Target, a RING-type domain-containing protein: MSKEDSLPPNCYVCNENFEATLNELHYCICDIAICSKCINSVKKSENFWICPKCNTENDVEKSMLFRTT

Starting nanobody, numbered sequentially along its chain: QVQLQESGGGLVQPGGSLRLSCAASGFTSSYSRSYWVRQAPEKGLEWVSTISDHGGPIYYKDSVKGRFTVSRDNAKNTLYLQMNSLKPEDAAQYYCAKIIFYYDHSHSNYISDSYRGQGTQVTVSS

A model of the two together, with the target as the first chain:
């Protein structure tokens, strides 16, 4: 039971809880998520971000759990 | 194509129980994470629980701990949410959601895609 560290629904960077705004999180295969505010600090480009834990390159929009269509 | 179908919702009295199912079909070899989420009228989409497809930790929203249990039947590719001691505040449309990670050989990195079903309604009436 650890919700404060780096696991969803908490942001890996700021550790804020997003359980009521889950659509703001961007996920990585290594089991972390980053909120829409913090993702700007790890973006490689407008469309890609680099996971600060595992260095995986992720699509900004496609890494969200619930996307607008 | 990946499809998710929730079922098992219904009308119960406070203190009652329901078991929700989420049947997944489509792709099978991808790494994924699954979520139970819910949405009540005039509220945002609320996280309930997280489970990985490889037996990682299961996490619950604080207000449902001890009342809700997530489980998985990998042979049936089905996720379950057992809801006990239901309260009026648990009434919502419940969705299972899945984020799937694919390796993109063209760019030598992972991409992800997310899916959810139509949801199943849980109503708790006094």
């Amino acid at each position: 039971m650890s919700k404060e560290d780096s696991l969803p629904p908490n942001c890996y960077v700021c550790n804020e809880n997003f359980e009521a705004t889950l659509n703001e999180l961007h996920y990585c295969i290594c089991d972390i998520a980053i909120c829409s505010k913090c993702i700007n600090s790890v973006k490689k480009s407008e469309n890609f971000w680099i996971c600060p834990k595992c260095n995986t390159e992720n699509d900004v929009e496609k890494s969200m759990l619930f996307r607008t269509t | 194509q990946v499809q998710l179908q929730e079922s098992g919702g219904g009308l119960v009295q406070p203190g009652g129980s329901l078991r929700l199912s989420c049947a997944a079909s489509g792709f099978t070899s991808s790494y994924s994470r699954s979520y139970w989420v819910r949405q009540a009228p005039e509220k945002g989409l609320e996280w309930v629980s997280t489970i990985s497809d490889h037996g990682g930790p299961i996490y619950y929203k604080d207000s449902v701990k001890g009342r809700f249990t997530v489980s998985r039947d990998n042979a049936k590719n089905t996720l379950y949410l057992q809801m006990n001691s239901l309260k009026p505040e648990d009434a919502a449309q419940y969705y299972c959601a899945k984020i799937i990670f694919y390796y993109d050989h063209s760019h030598s990195n992972y991409i992800s895609d997310s899916y959810r079903g139509q949801g199943t309604q849980v109503t708790v009436s006094s």

All structures and outcomes here were computed, and none was tested experimentally.

## Mutant 1

Arg33 to His in CDR1, with Asn109 to Arg and Tyr110 to Leu in CDR3, left predicted binding about the same. His33 lost the salt bridge to target Asp31, Arg109 gained one to target Glu57, and Leu110 kept the tyrosine's contacts with target Ile29 and Thr56. Gain and loss may have cancelled, and the starting design remained the incumbent.

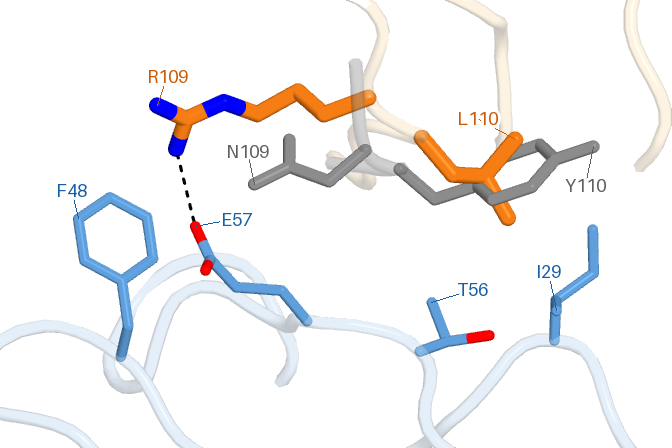
Tyr110 to Leu and Asn109 to Arg, with old side chains gray, new ones orange, and target Ile29, Thr56 and Glu57 blue. Throughout, dashed lines are the polar contacts of just the one model drawn; the discussion ignores those that don't recur across predictions.

## Mutant 2

With Ser112 to Lys in CDR3, the nanobody was predicted to bind worse. The serine had hydrogen-bonded to the backbone of target Lys62 and Ser63. A long, charged side chain may not have fitted there, but the complex could not be modelled reliably.

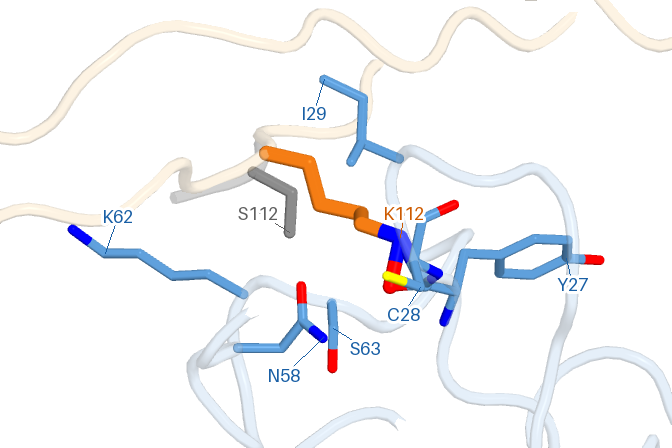
Ser112 to Lys, beside target Lys62 and Ser63.

## Mutant 3

Tyr35 to Ile in CDR1 was predicted to bind better and became the incumbent. The tyrosine had rested against target Tyr27 and Leu65, whereas the smaller isoleucine met target Phe66. Framework Trp47 also picked up target Pro8 and Tyr27, so the benefit may have come from wider hydrophobic repacking.

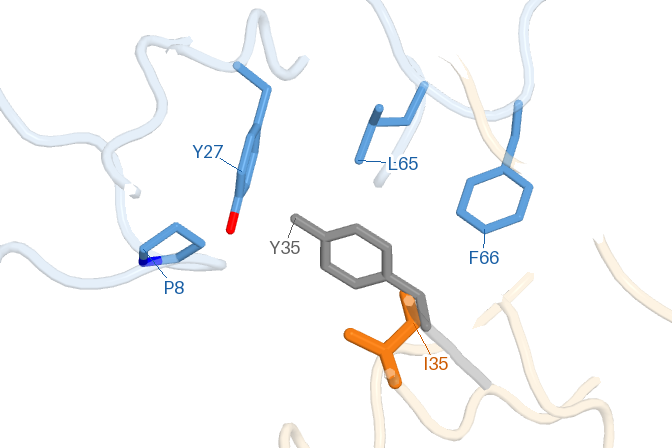
Tyr35 to Ile, with target Tyr27, Leu65 and Phe66.

## Mutant 4

The CDR3 replacement Ser112 to Gly made predicted binding worse. Serine's backbone had hydrogen-bonded to target Lys62 and Arg67, while glycine only grazed target Lys62 and Ser63. Glycine can make the same backbone bonds, so perhaps its flexibility let this loop slip.

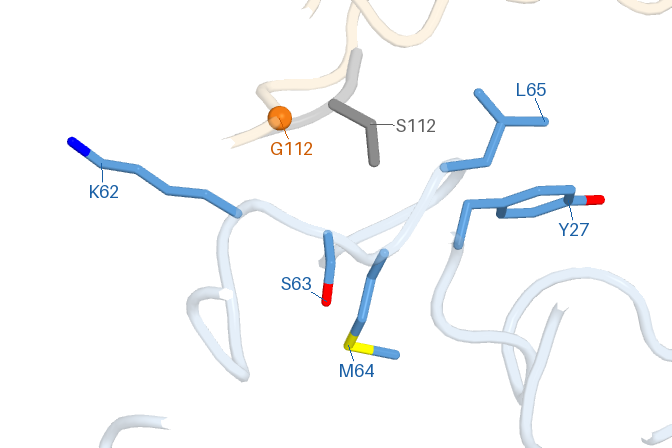
Ser112 to Gly, near target Lys62, Ser63 and Met64.

## Mutant 5

Ile35 to Tyr in CDR1, plus Ile99 to Ala and Asn109 to Ser in CDR3, gave a mutant predicted to bind better. The restored Tyr35 touched both Leu65 and Phe66 of the target. Ala99 kept target Leu65 but released Tyr27, and Ser109 retained the asparagine's partners except target Asp59. Trimming position 99 may have let the tyrosine settle differently, though no replacement was isolated. All three were carried forward.

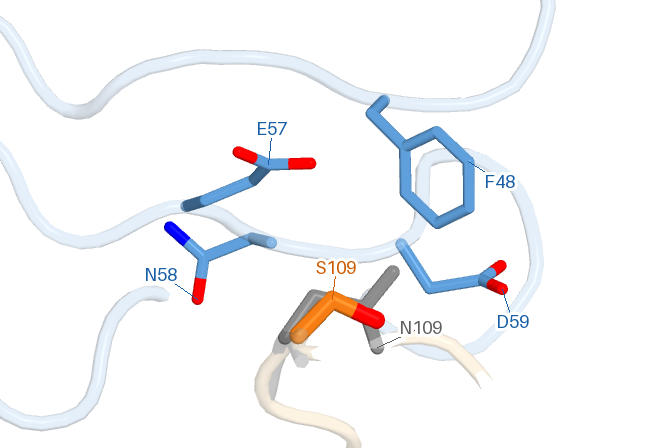
Asn109 to Ser, with target Phe48, Glu57, Asn58 and Asp59.

## Mutant 6

Ser109 to Lys in CDR3 was predicted to bind worse. Lysine formed a salt bridge with target Glu57 but lost target Asn58, and neighbouring binder Tyr110 lost its backbone hydrogen bonds to target Glu57 and Asp59. The new charge pair apparently could not repay the broken backbone pairing.

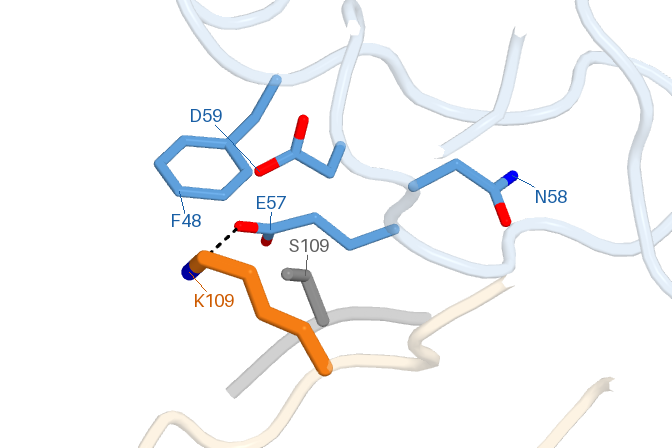
Ser109 to Lys, beside target Phe48 and Glu57.

## Mutant 7

Predicted binding was far worse after Ser30 to Asp in CDR1, with Ala99 to Ile and Ser114 to Asp in CDR3. Position 30 made no lasting contact either way. Ile99 regained target Tyr27, while binder Tyr35 lost target Phe66. Position 114 moved its packing and hydrogen bond from target Leu65 to Phe66, placing a charge against a hydrophobic patch, which was plausibly costly.

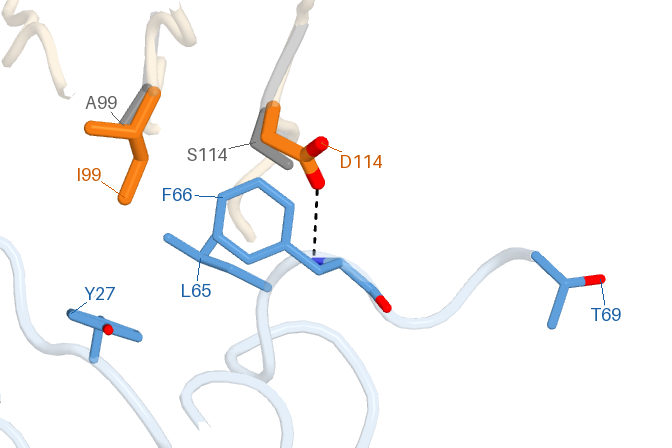
Ser114 to Asp and Ala99 to Ile, with target Tyr27, Leu65 and Phe66.

## Mutant 8

Ala99 to Ile, Ser108 to Gly and Ser114 to Asp, all in CDR3, were together predicted to bind far worse. Position 108 only brushed target Glu57 before and after. Ile99 again reached target Tyr27 and Asp114 target Phe66, while binder Tyr35 lost both target Leu65 and Phe66. This cast suspicion on the pair shared with mutant 7, without separating them.

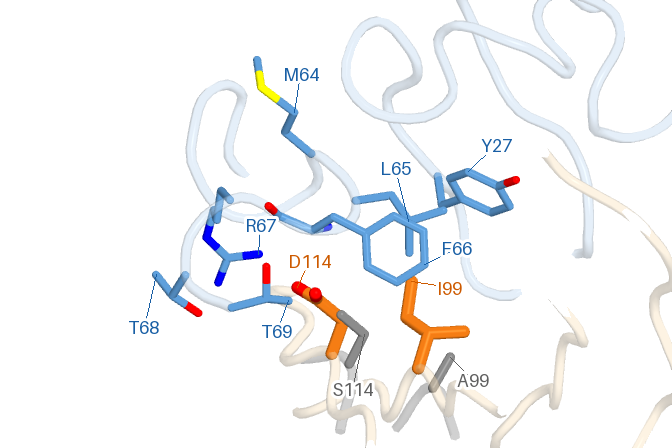
Ser114 to Asp and Ala99 to Ile, near target Tyr27, Leu65, Phe66 and Arg67.

## Mutant 9

Combining Tyr35 to Trp in CDR1 with Tyr110 to Lys and Ser112 to Phe in CDR3 made predicted binding far worse. Trp35 added target Tyr27, and Phe112 lay against target Tyr27, Ser63 and Leu65. However, position 110 lost its backbone bonds to target Glu57 and Asp59, and position 112 those to target Lys62 and Arg67. Extra aromatic packing seemed a poor substitute.

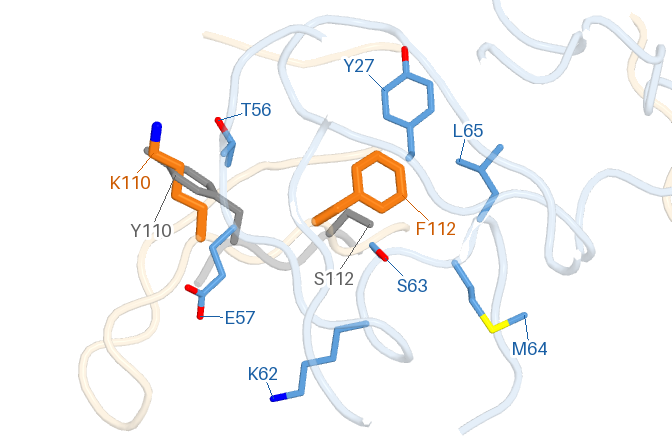
Ser112 to Phe and Tyr110 to Lys, with target Tyr27, Thr56 and Leu65.

## Mutant 10

A mutant carrying Phe101 to Arg, Ser109 to Gly and Ser114 to Leu in CDR3 was predicted to bind far worse. Phe101 had covered target Tyr27, Cys28 and Ile29, a largely nonpolar patch, of which arginine kept only Ile29. Gly109 lost the serine's contacts, and the nanobody shifted, with Leu114 now against target Tyr27 and Ser63 through Leu65. Any of the three could have contributed.

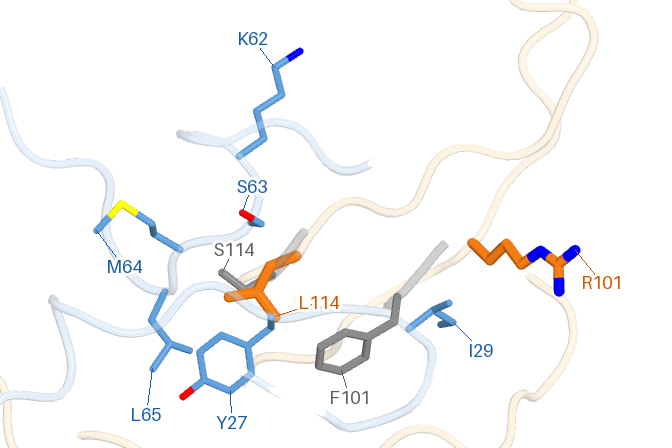
Ser114 to Leu and Phe101 to Arg near target Tyr27, Ile29 and Leu65, with the old binder overlaid on the new pose.

## Mutant 11

Ala99 to Ile, Ser108 to Gly and Ile111 to Ala in CDR3 gave far worse predicted binding. Ile111 had leaned on target Asp59 and Lys62, but neither Ala111 nor Gly108 held a contact. Ile99 met target Tyr27 and Ser63 instead of Leu65, and binder Tyr35 again lost target Phe66. That loss accompanied every return to Ile99, suggesting crowding.

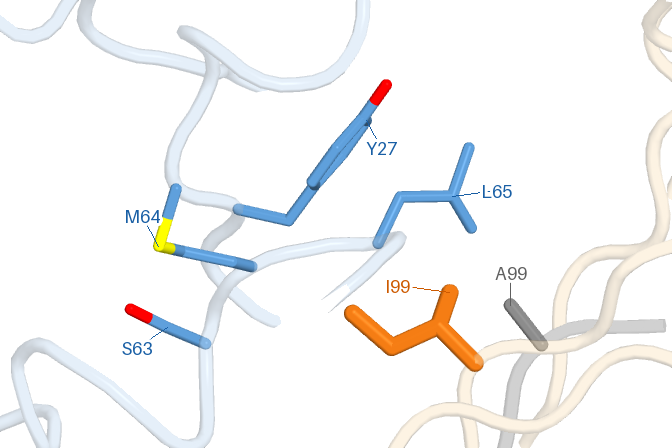
Ala99 to Ile, with target Tyr27, Ser63 and Leu65.

## Mutant 12

With Tyr35 to Glu in CDR1, and Phe101 to Tyr and Ser112 to Arg in CDR3, the nanobody was predicted to bind far worse. No dependable arrangement emerged, so new contacts could not explain it. Charge where Tyr35 had met target Leu65 and Phe66, and bulk at binder position 112, were both plausible liabilities.

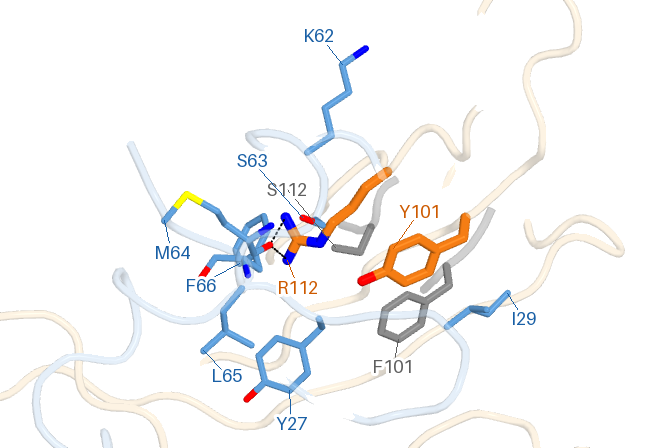
Ser112 to Arg and Phe101 to Tyr, near target Tyr27, Ile29 and Lys62.

## Mutant 13

The CDR3 replacements Phe101 to Trp, Ser108 to His and Ser112 to Tyr left predicted binding far worse. Trp101 lost target Tyr27, and His108 found no stable partner. Tyr112 kept the backbone bonds but traded serine's side-chain hydrogen bond for packing against target Tyr27 and Ser63 through Leu65. Binder Tyr35 and Ala99 lost target Phe66 and Leu65 respectively, perhaps displaced by the larger rings.

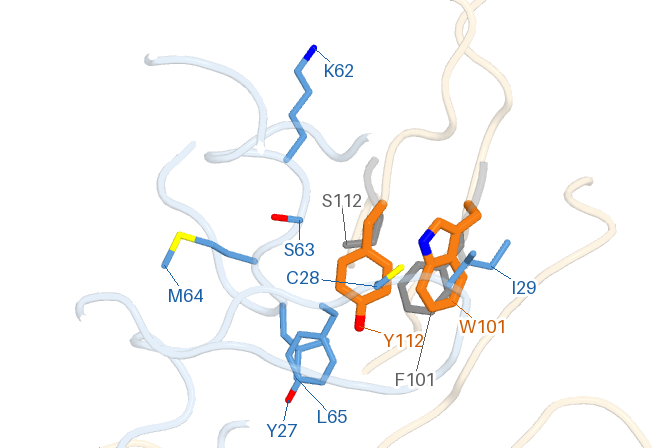
Ser112 to Tyr and Phe101 to Trp, with target Tyr27, Cys28, Ile29 and Leu65.

## Mutant 14

Tyr59 to Gln in CDR2, alongside Ala99 to Tyr and Ser112 to Trp in CDR3, was predicted to bind far worse. Gln59 and Tyr99 retained target Leu7 and Leu65 respectively. Trp112 lost serine's hydrogen bonds and reached target Cys28, Ile29, Ser63 and Leu65. Binder Phe101 lost target Tyr27 and Cys28, suggesting that the two aromatics competed for one surface.

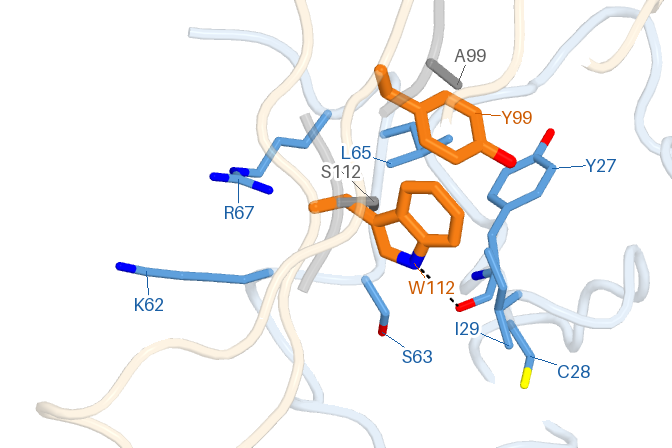
Ser112 to Trp and Ala99 to Tyr, beside target Cys28, Ile29 and Leu65.

## Mutant 15

Tyr110 to Thr, Ile111 to Glu and Ser112 to Gly in CDR3 produced a mutant predicted to bind better, making it the incumbent. Thr110 gave up packing against target Ile29 and Thr56 but preserved the backbone bonds to target Glu57 and Asp59. Glu111 gained a salt bridge to target Lys62, despite lying near the like-charged target Asp59.

Gly112 kept its backbone bonds to target Lys62 and Arg67, unlike in mutant 4. The salt bridge may have steadied the loop, although the backgrounds also differed elsewhere and no single replacement could be credited.

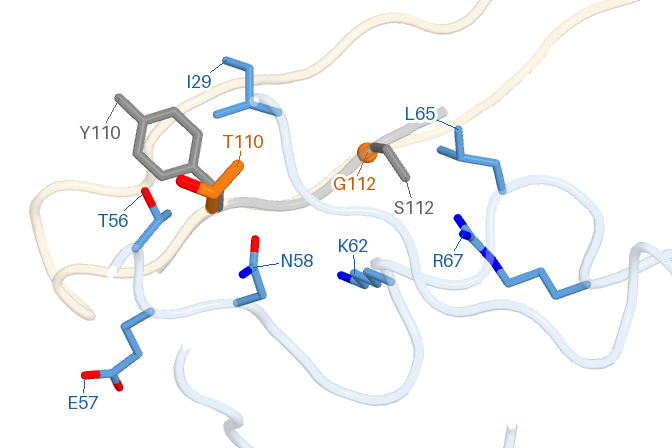
Tyr110 to Thr and Ser112 to Gly, with target Glu57, Lys62 and Arg67.

## Mutant 16

Gly112 to Phe in CDR3 made predicted binding far worse. Glycine had bonded closely to target Lys62 and Arg67, whereas the mutant could not be placed with confidence. As a lone replacement, it strengthened the inference that this position had little room for bulk.

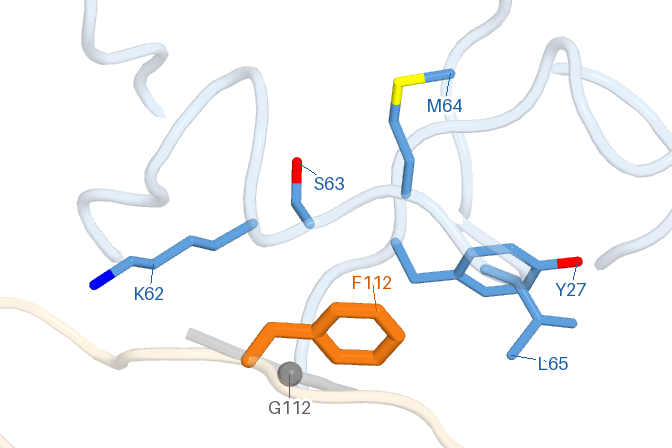
Gly112 to Phe, near target Tyr27, Lys62 and Leu65.

## Mutant 17

After His107 to Met, Glu111 to Asp and Asp113 to Trp in CDR3, the nanobody was predicted to bind far worse. His107 had touched target Phe48, while Glu111 and Asp113 had formed salt bridges with target Lys62 and Arg67. Shortening one acid and removing the other may have cost both bridges, but the new geometry was too uncertain to tell.

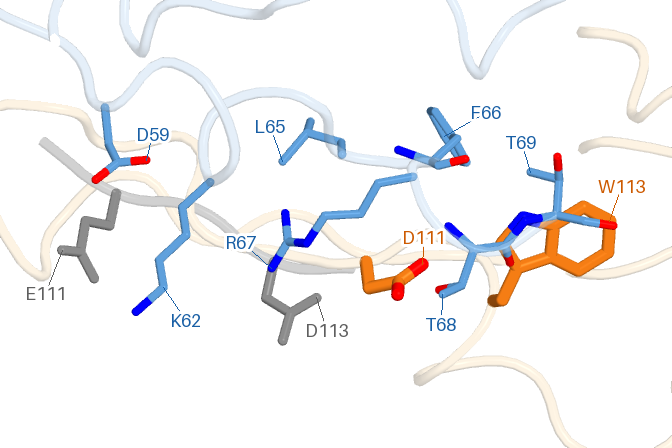
Glu111 to Asp and Asp113 to Trp, overlaid on the incumbent's pose, with target Asp59, Lys62 and Arg67.

## Mutant 18

Ser114 to Leu in CDR3 left predicted binding essentially unchanged, and the incumbent stayed. Leucine gave up serine's hydrogen bond to the backbone of target Leu65, kept packing there and added target Phe66. Hydrophobic contact seemed to offset the lost bond, which also suggested that this replacement alone did not explain mutant 10.

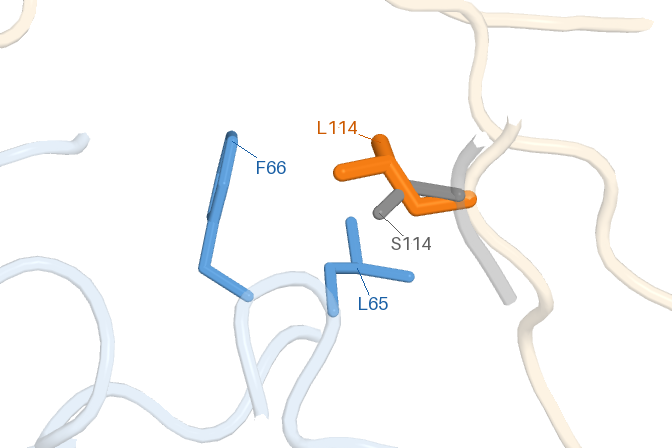
Ser114 to Leu, beside target Leu65 and Phe66.

## What the predictions favored

The best design was mutant 15: QVQLQESGGGLVQPGGSLRLSCAASGFTSSYSRSYWVRQAPEKGLEWVSTISDHGGPIYYKDSVKGRFTVSRDNAKNTLYLQMNSLKPEDAAQYYCAKAIFYYDHSHSSTEGDSYRGQGTQVTVSS

It differed from the start by Ile99 to Ala, Asn109 to Ser, Tyr110 to Thr, Ile111 to Glu and Ser112 to Gly. It was predicted to bind far better than the start, with moderate confidence in the modelled interface.

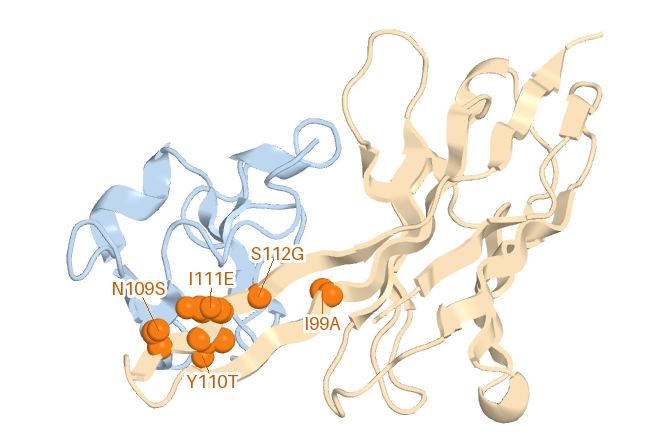
The final complex, with the target pale blue, the binder pale orange and side chains changed from the start as orange spheres.

The predictions favored a CDR3 whose backbone, at positions 110 and 112, hydrogen-bonded to target Glu57, Asp59, Lys62 and Arg67. That went with a small Ser109, serine or glycine at 112 depending on context, and acids at 111 and 113 facing target Lys62 and Arg67.

The target's hydrophobic surface around Tyr27, Ile29, Leu65 and Phe66 suited binder Phe101, Tyr35 paired with a small Ala99, and serine or leucine at 114. Binder Trp47 against target Pro9 and Leu22, and binder Lys61 bridging to target Glu19, also formed part of the interface but were never replaced.

Above all, the predictions favored avoiding large side chains at binder position 112 and new contacts gained at the expense of backbone pairing. Less certainly, since these came only in combinations, they argued against charges at 35, 101 and 114 and against renewed bulk at 99.